The nanobody covered a surface of a type III secretion system chaperone from Sutterella sp. formed mainly by helices, together with a short strand and neighbouring loops. Hydrophobic side chains lay among charged ones across this site. None of the designs was made or assayed, so all structures and effects on binding are predictions.

Target sequence, possibly one domain of the protein: MDFPTLVSDLGRRLGLSLNLEENGSCGVTFGDDEIGMELVDGRLFLISHLASSLGHETDCARLLNAAHMGLESGFANFGIDEAAGEFTLTRTLEGSMSQETFEKALVLFVRSVRYWKAWLTLPASEQSAQIEPFDLNFTMLRI

Starting nanobody: QVQLQESGGGLVQPGGSLRLSCAASGTSSVPLEMGWYRQAPGKERELVASILLTGVPEYAESVEGRFTISRDNVKNTLYLQMNSLKPEDTAMYYCRDLVTLSWGQGTQVTVSS

Computed backbone of the complex, before any changes:
């Protein structure tokens, strides 16, 4: 299936009207996490804003380490939207896929967004209270 | 914030069957992925089965062929049909939203003669 169909089908299953409109974009919220979707040159970009990057210069090394081989970023890219002054997480999806594969990719992306928002915004003592490491969650999803 | 409530646990003999239910509420949308976990005495929680919004399931090897996970997206309810139950299936069973990582309270399943 192509991405416009995958997004429309996702919307129907969620009870929402989701549509990559004429500008090739839409958004959806899962809990408190807003996920943007943009179609550019046949590729679907998933994007979310994580937290303010101002005053977080010391966090950049940890985020770069997390992105190594995609292992702790959910195979997504960290970035800084300089105009917004925020860290972002983005993932590019390419080619055709099943609705199942699309939903698995979306689950992983939303979980990655939730994890890194918490890491960036919570006090260090609360960050260490994580129940499951990121890699264990990824491994369990592959069963 | 999603709230999860399990039901359907109980005492059953080996070879028997149970059906667990988990009602999800407190959210405007159905979860993208849900799962059942179990925790036997003295062991860690383990994933038993998971299911996507599309209804595609995945199972732990120990329960494949005996357990069936399903979901009703209209009722926002998750199910676990457990057949051919064995004493080693004795555990507290938990429903979980696999995106928000929220847990239910658990329902006890005891398989003994």
């Amino acid at each position: 299936m192509d991405f416009p169909t995958l997004v429309s089908d996702l919307g129907r299953r969620l009870g929402l009207s989701l549509n990559l409109e004429e500008n090739g974009s839409c958004g959806v919220t899962f809990g408190d996490d807003e996920i943007g979707m943009e179609l550019v040159d046949g590729r679907l970009f998933l994007i979310s804003h994580l937290a303010s990057s101002l005053g977080h210069e010391t966090d950049c090394a940890r985020l770069l380490n997390a992105a190594h081989m995609g292992l702790e970023s959910g195979f997504a890219n960290f970035g800084i939207d300089e105009a917004a002054g925020e860290f972002t997480l983005t993932r590019t999806l390419e080619g055709s896929m099943s609705q199942e594969t699309f939903e698995k990719a979306l689950v992983l992306f939303v979980r990655s967004v939730r994890y890194w928002k918490a890491w960036l915004t919570l006090p260090a003592s609360e960050q260490s209270a994580q129940i499951e490491p990121f890699d264990l969650n990824f491994t369990m999803l592959r069963i | 914030q999603v709230q999860l409530q399990e039901s359907g646990g109980g005492l059953v003999q080996p070879g028997g069957s149970l059906r667990l239910s988990c009602a999800a509420s407190g959210t405007s949308s159905v979860p993208l992925e849900m799962g059942w976990y179990r925790q036997a005495p003295g062991k860690e929680r383990e994933l038993v089965a998971s299911i996507l919004l599309t209804g595609v399931p995945e199972y732990a090897e120990s329960v494949e062929g005996r357990f069936t996970i399903s979901r009703d997206n209209v009722k926002n309810t998750l199910y676990l049909q457990m057949n051919s139950l064995k004493p080693e299936d004795t555990a507290m069973y938990y429903c979980r939203d696999l995106v928000t990582l929220s847990w239910g309270q658990g329902t006890q399943v005891t398989v003994s003669s």

Residues are numbered sequentially along each chain, not by an antibody scheme. In the starting model, Val30 and Leu32 of the binder's CDR1 and Val99 of CDR3 met a hydrophobic patch comprising target Leu14, Phe30, Leu106, Val107 and Val110. CDR2 lay across target Arg13 and the helix running through Gln99 to Lys104. Binder Glu58 and Arg96 formed salt bridges with target Lys104 and Glu132, respectively. Each round was compared with the working design, the best obtained up to that point.

Round 1 combined L53H and V56I in CDR2, and the verdict was greatly reduced predicted binding. Binder Leu53 had rested against target Arg13 and Leu14, with a backbone hydrogen bond to Glu103, while Val56 had contacted target Glu100. The variant could not be placed reliably. A rigid imidazole or a longer branched chain may have fitted poorly, but the two effects were not separable. Both mutations were discarded.

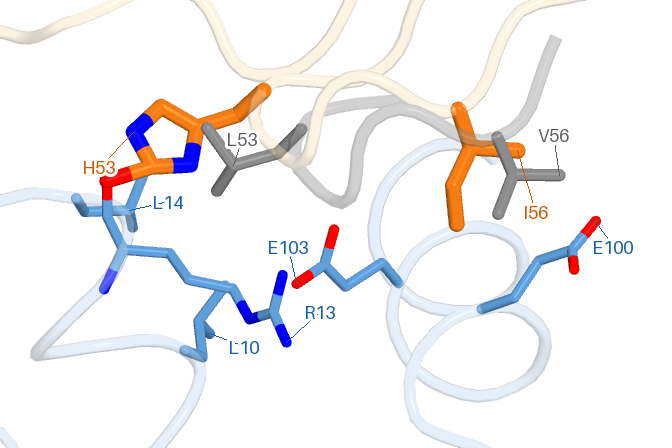
L53H and V56I near target Arg13, Leu14, Glu100 and Glu103, with old side chains in gray, new ones in orange and target residues in blue. Only one of the repeated predictions is pictured each time, with dashes for its possible hydrogen bonds; the discussion ignores those that don't recur across predictions.

In round 2, E33M with T54I amounted to a large predicted loss for binding. Glu33 of CDR1 had only grazed target Val107, whereas Thr54 of CDR2 had sat against target Arg13, Gln99 and Glu103, hydrogen bonding to the last through its backbone. Both replacements were more hydrophobic, but without a dependable model of the complex neither could be blamed individually. The pair was dropped.

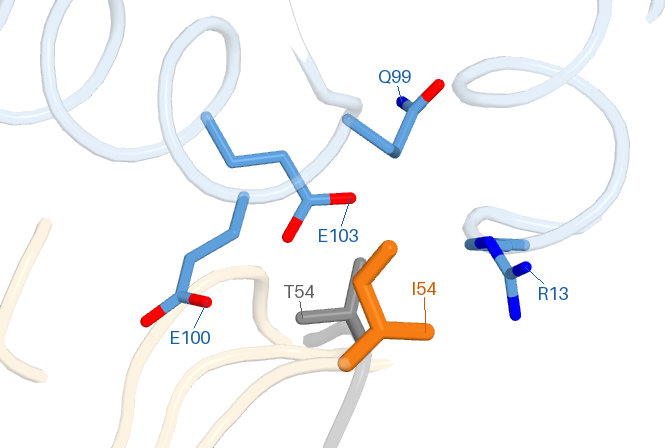
T54I beside target Arg13, Gln99, Glu100 and Glu103.

The L32Y variant of round 3 was predicted to bind far more weakly and was rejected. Binder Leu32 had nestled among target Phe30, Leu106 and Val107, and no credible binding arrangement emerged with tyrosine. This nonpolar site probably lacked both room for the ring and a partner for its hydroxyl.

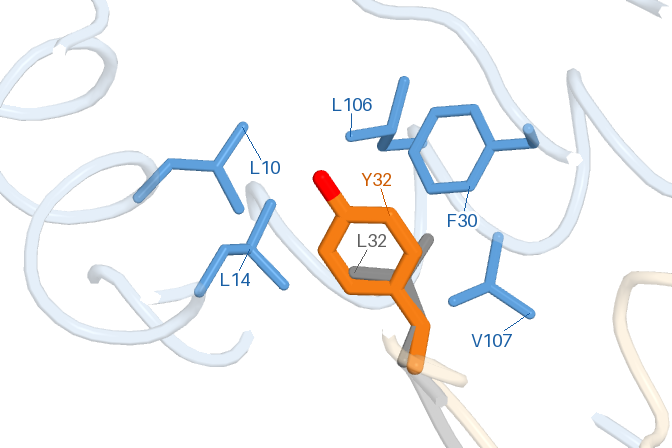
L32Y with target Leu10, Leu14, Phe30, Leu106 and Val107.

For Y59W in round 4, the computed verdict was essentially unchanged binding. Tyr59 of CDR2 had made no consistent contact, and tryptophan merely brushed the target's terminal Ile143. The position appeared too peripheral for a larger ring to matter, and tyrosine was retained.

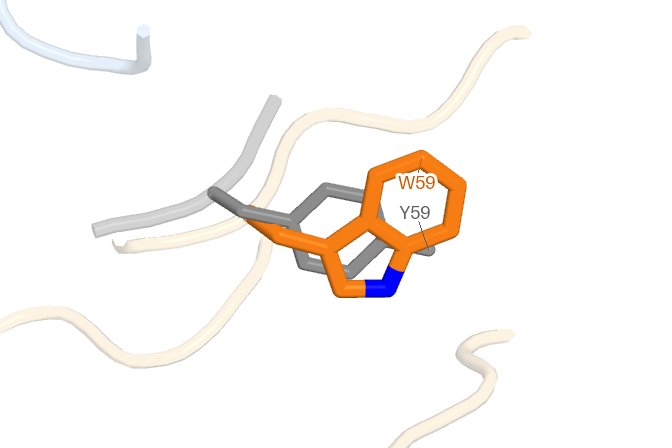
Y59W, with no target residue close enough to be drawn.

T100L, in round 5, represented a predicted gain for binding. Thr100 of CDR3 had lain against target Arg114 and formed a backbone hydrogen bond with it. Leucine preserved both interactions and also reached target Gly31. The longer nonpolar side chain plausibly covered more of the surface between the glycine and the arginine's aliphatic stem. T100L entered the working design.

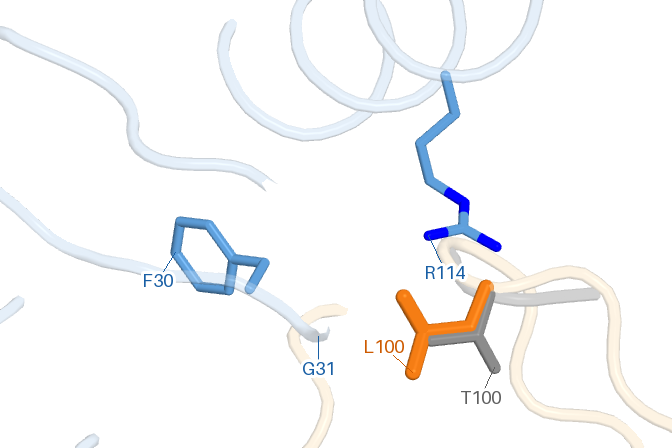
T100L with target Phe30, Gly31 and Arg114.

The E33F variant of round 6 was expected to bind about equally well. In the current model, binder Glu33 formed a salt bridge with target Arg142, which phenylalanine exchanged for contact with target Val107. Hydrogen bonds also appeared from binder Thr54 to target Glu103 and from the backbone of binder Val99 to target Arg114. These gains may simply have offset the lost ion pair, and the mutation was not adopted.

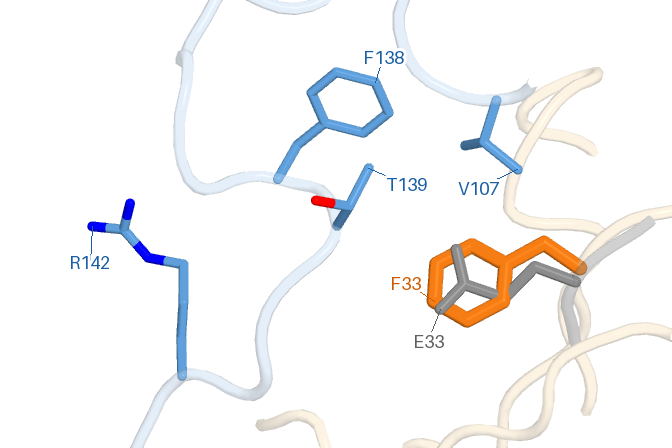
E33F with target Val107, Phe138, Thr139 and Arg142.

Round 7 paired T54K with L100Y, and the verdict was sharply reduced predicted binding. Binder Lys54 kept the contacts of threonine and added target Glu100. Binder Tyr100 lost target Gly31 and the backbone hydrogen bond to Arg114, but lay against Phe30, Val110 and Arg114 and hydrogen bonded to Asp33 and the Phe30 backbone. The contacts alone did not explain so large a decline. A positive charge near target Arg13 or the bulk of tyrosine could have contributed, and neither mutation was kept.

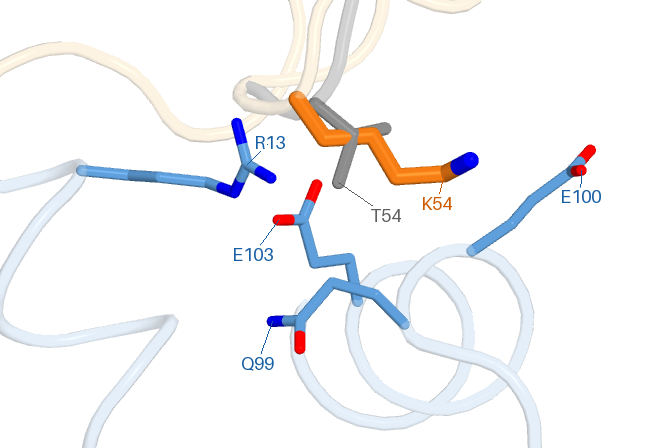
T54K with target Arg13, Gln99, Glu100 and Glu103.

In round 8, S29Q emerged as a gain for modelled binding. Ser29 of CDR1 had made only marginal contact with target Thr29. Glutamine hydrogen bonded to that residue's backbone and settled against target Leu14 and Phe30. Its extra length apparently allowed it to cover the edge of the hydrophobic patch while offering an amide to the strand. S29Q was carried forward alongside T100L.

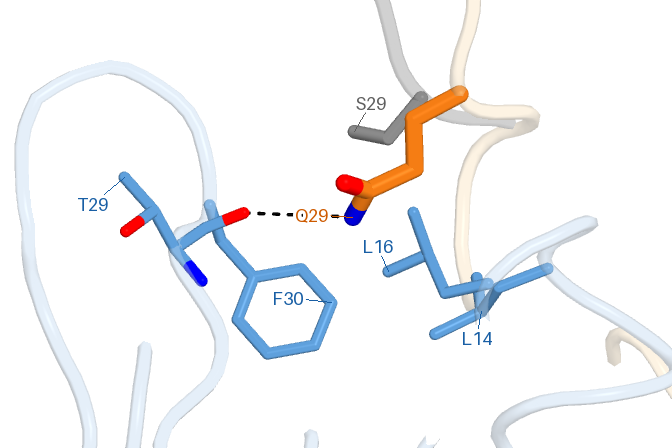
S29Q with target Leu14, Leu16, Thr29 and Phe30.

Round 9 revisited E33F in this new background, and the variant was predicted to bind about as well as the working design. The ring contacted target Val107, Met140 and Leu141 at the expense of the Arg142 salt bridge. Binder Glu58 lost its salt bridge with target Lys104, but also escaped the like charge of Glu100 and met Met140. Binder Thr54 gained a hydrogen bond to target Glu103, and binder Leu101 touched target Glu132. The exchanges seemed to balance, so Glu33 stayed.

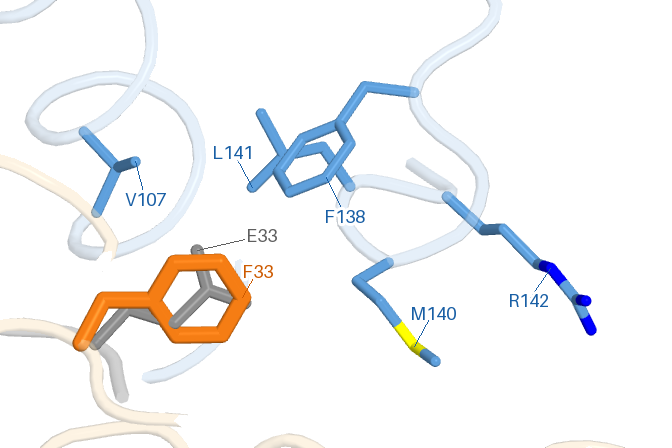
E33F with target Val107, Phe138, Met140, Leu141 and Arg142.

The verdict on T54N with V99Y in round 10 was much poorer predicted binding. Binder Thr54 had adjoined target Arg13, Gln99 and Glu103, and binder Val99 had sat on target Val107 and Val110. No trustworthy complex was obtained. Tyrosine may have been too large for a site suited to valine, although asparagine could also have been responsible. Both were set aside.

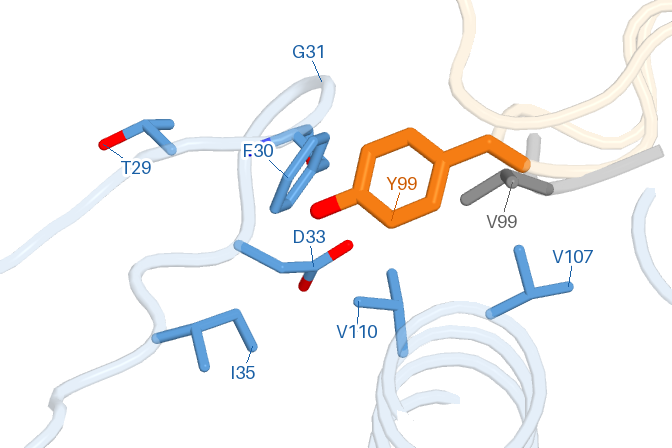
V99Y laid onto the earlier design's pose, with target Thr29, Phe30, Gly31, Asp33, Ile35, Val107 and Val110.

Taken alone in round 11, T54R was a major loss for predicted binding. Arginine retained contact with target Arg13 and Gln99 and the backbone hydrogen bond to Glu103, and it gained a salt bridge with target Asp9. However, it no longer lay against Glu103, and it brought a positive charge close to Arg13. Repulsion and a poorer fit probably outweighed the new ion pair, a reading compatible with the lysine variant. The mutation was rejected.

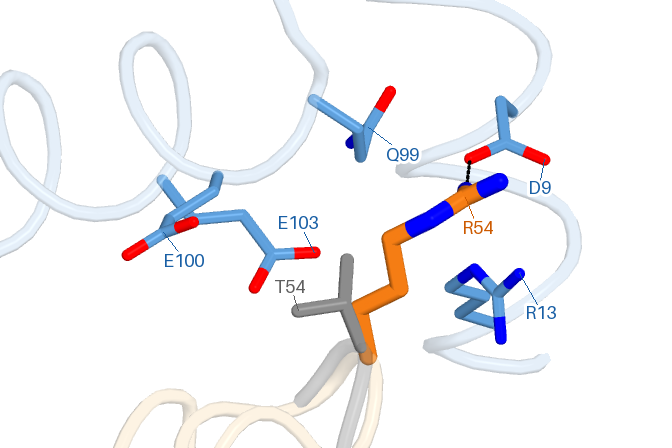
T54R with target Asp9, Arg13, Gln99, Glu100 and Glu103.

The L53N variant of round 12 had roughly the same computed binding as the working design. Asparagine still touched target Arg13 but gave up Leu14 and the backbone hydrogen bond to Glu103, and binder Thr54 also lost its hold on Glu103. In return, binder Val30 formed a main-chain hydrogen bond with target Leu14, while binder Leu32 and Val99 reached target Glu103 and Phe30, respectively. The other loops appeared to compensate, and leucine was left in place.

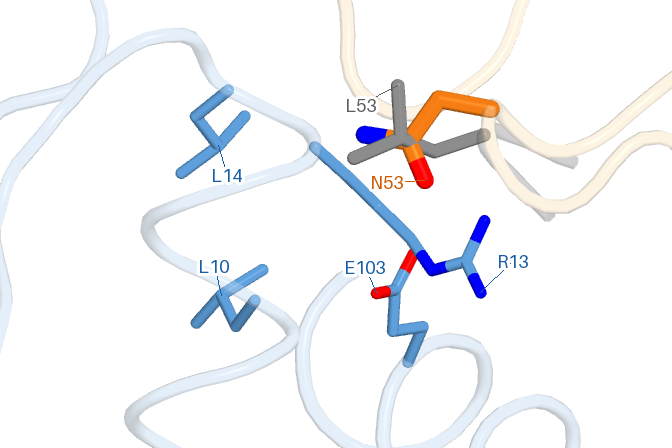
L53N with target Leu10, Arg13, Leu14 and Glu103.

For L52N in round 13, the predicted verdict was severely reduced binding. Leu52 of CDR2 had lain against target Glu100 and Lys104, and the variant found no well-defined position on the target. Although both partners are charged, their methylene groups offer nonpolar surface, which leucine presumably covered better than a short amide could. Leu52 was retained.

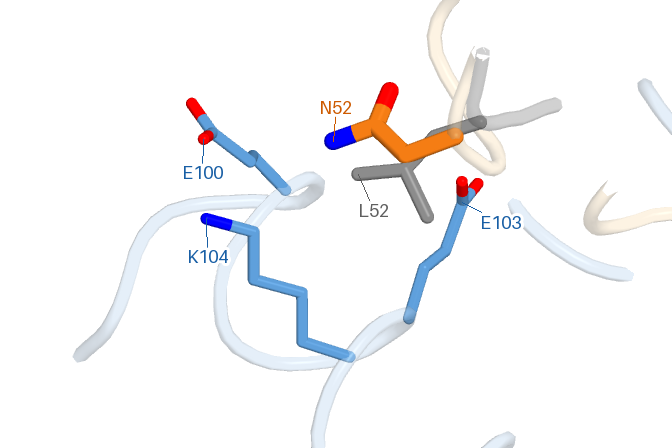
L52N laid onto the earlier design's pose, with target Glu100, Glu103 and Lys104.

In round 14, S28T with T54V registered as a predicted gain for binding. Neither serine nor threonine at binder position 28, in CDR1, contacted the target consistently. Binder Val54 reproduced the contacts of threonine with target Arg13, Gln99 and Glu103, including the backbone hydrogen bond. Valine has nearly the same shape and may have suited the aliphatic parts of these residues, but the contacts did not account for the gain, and neither mutation was examined alone. Both joined the working design.

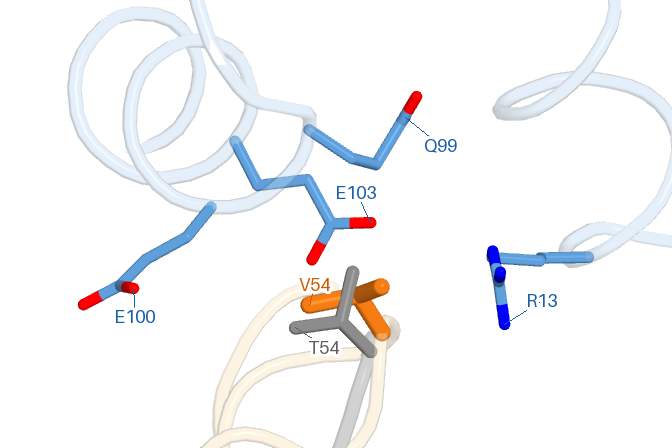
T54V with target Arg13, Gln99, Glu100 and Glu103.

The L100G variant of round 15 was expected to bind more weakly. Glycine made a backbone hydrogen bond to target Arg114 but lost leucine's contacts with Gly31 and Arg114. Binder Gln29 also parted from target Phe30, and the salt bridge between binder Glu33 and target Arg142 disappeared. As in round 5, side-chain coverage appeared to matter here, and Leu100 was kept.

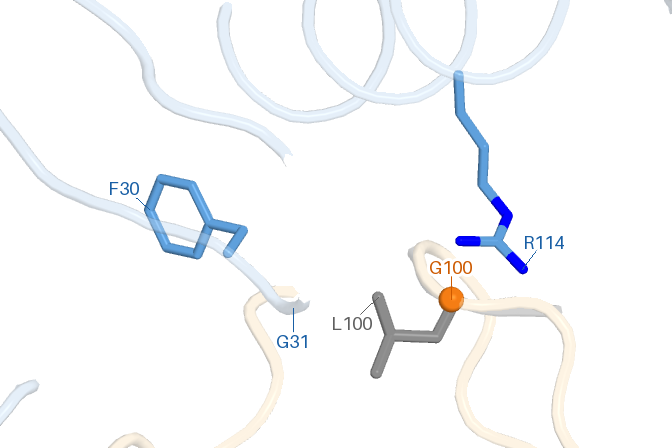
L100G with target Phe30, Gly31 and Arg114.

Round 16 combined L53A and V56A, with a verdict of little change in predicted binding. Binder Ala53 lost contact with target Arg13 and Leu14 but kept the backbone hydrogen bond to Glu103, and Ala56 still touched target Glu100. Binder Gln29 shifted from target Leu14 and Phe30 to Leu16. As with L53N, binder Val30 gained a main-chain hydrogen bond to target Leu14 and binder Leu32 met target Glu103. The pair thus seemed to tolerate trimming better than the substitutions of round 1, but it was not adopted.

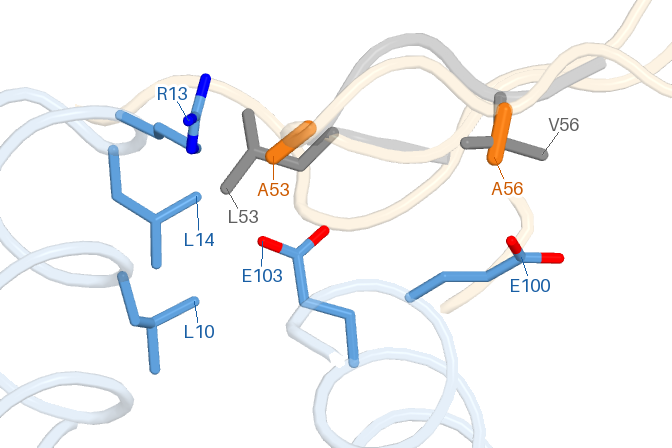
L53A and V56A with target Leu10, Arg13, Leu14, Glu100 and Glu103.

The best design overall was that of round 14, carrying S28T, S29Q, T54V and T100L. Its interface was modelled with confidence, and its predicted binding was far better than that of the starting nanobody.

Final nanobody: QVQLQESGGGLVQPGGSLRLSCAASGTTQVPLEMGWYRQAPGKERELVASILLVGVPEYAESVEGRFTISRDNVKNTLYLQMNSLKPEDTAMYYCRDLVLLSWGQGTQVTVSS

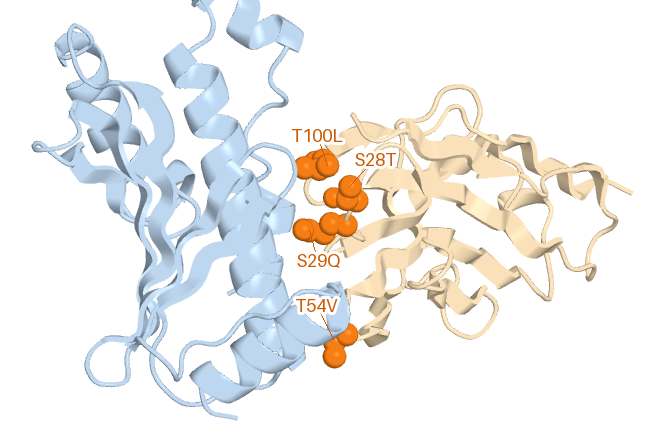
The whole final complex, with the target in pale blue, the binder in pale orange and side chains that differ from the start as orange spheres.

Taken together, the predictions favored modestly sized aliphatic side chains at the binder's main contact points: Leu32 against target Phe30, Leu106 and Val107, Leu52 across Glu100 and Lys104, and Leu100 between Gly31 and Arg114. They also favored a glutamine at binder position 29, long enough to reach the target Thr29 backbone. Small branched residues at binder positions 54 and 99 were supported, though largely by paired mutations. Binder positions 33, 53 and 59 accepted some alternatives without benefit, as did 56 when shortened together with 53. The predictions argued against tyrosine at 32, a short polar residue at 52, removal of the side chain at 100, and a long positive side chain at 54 beside target Arg13.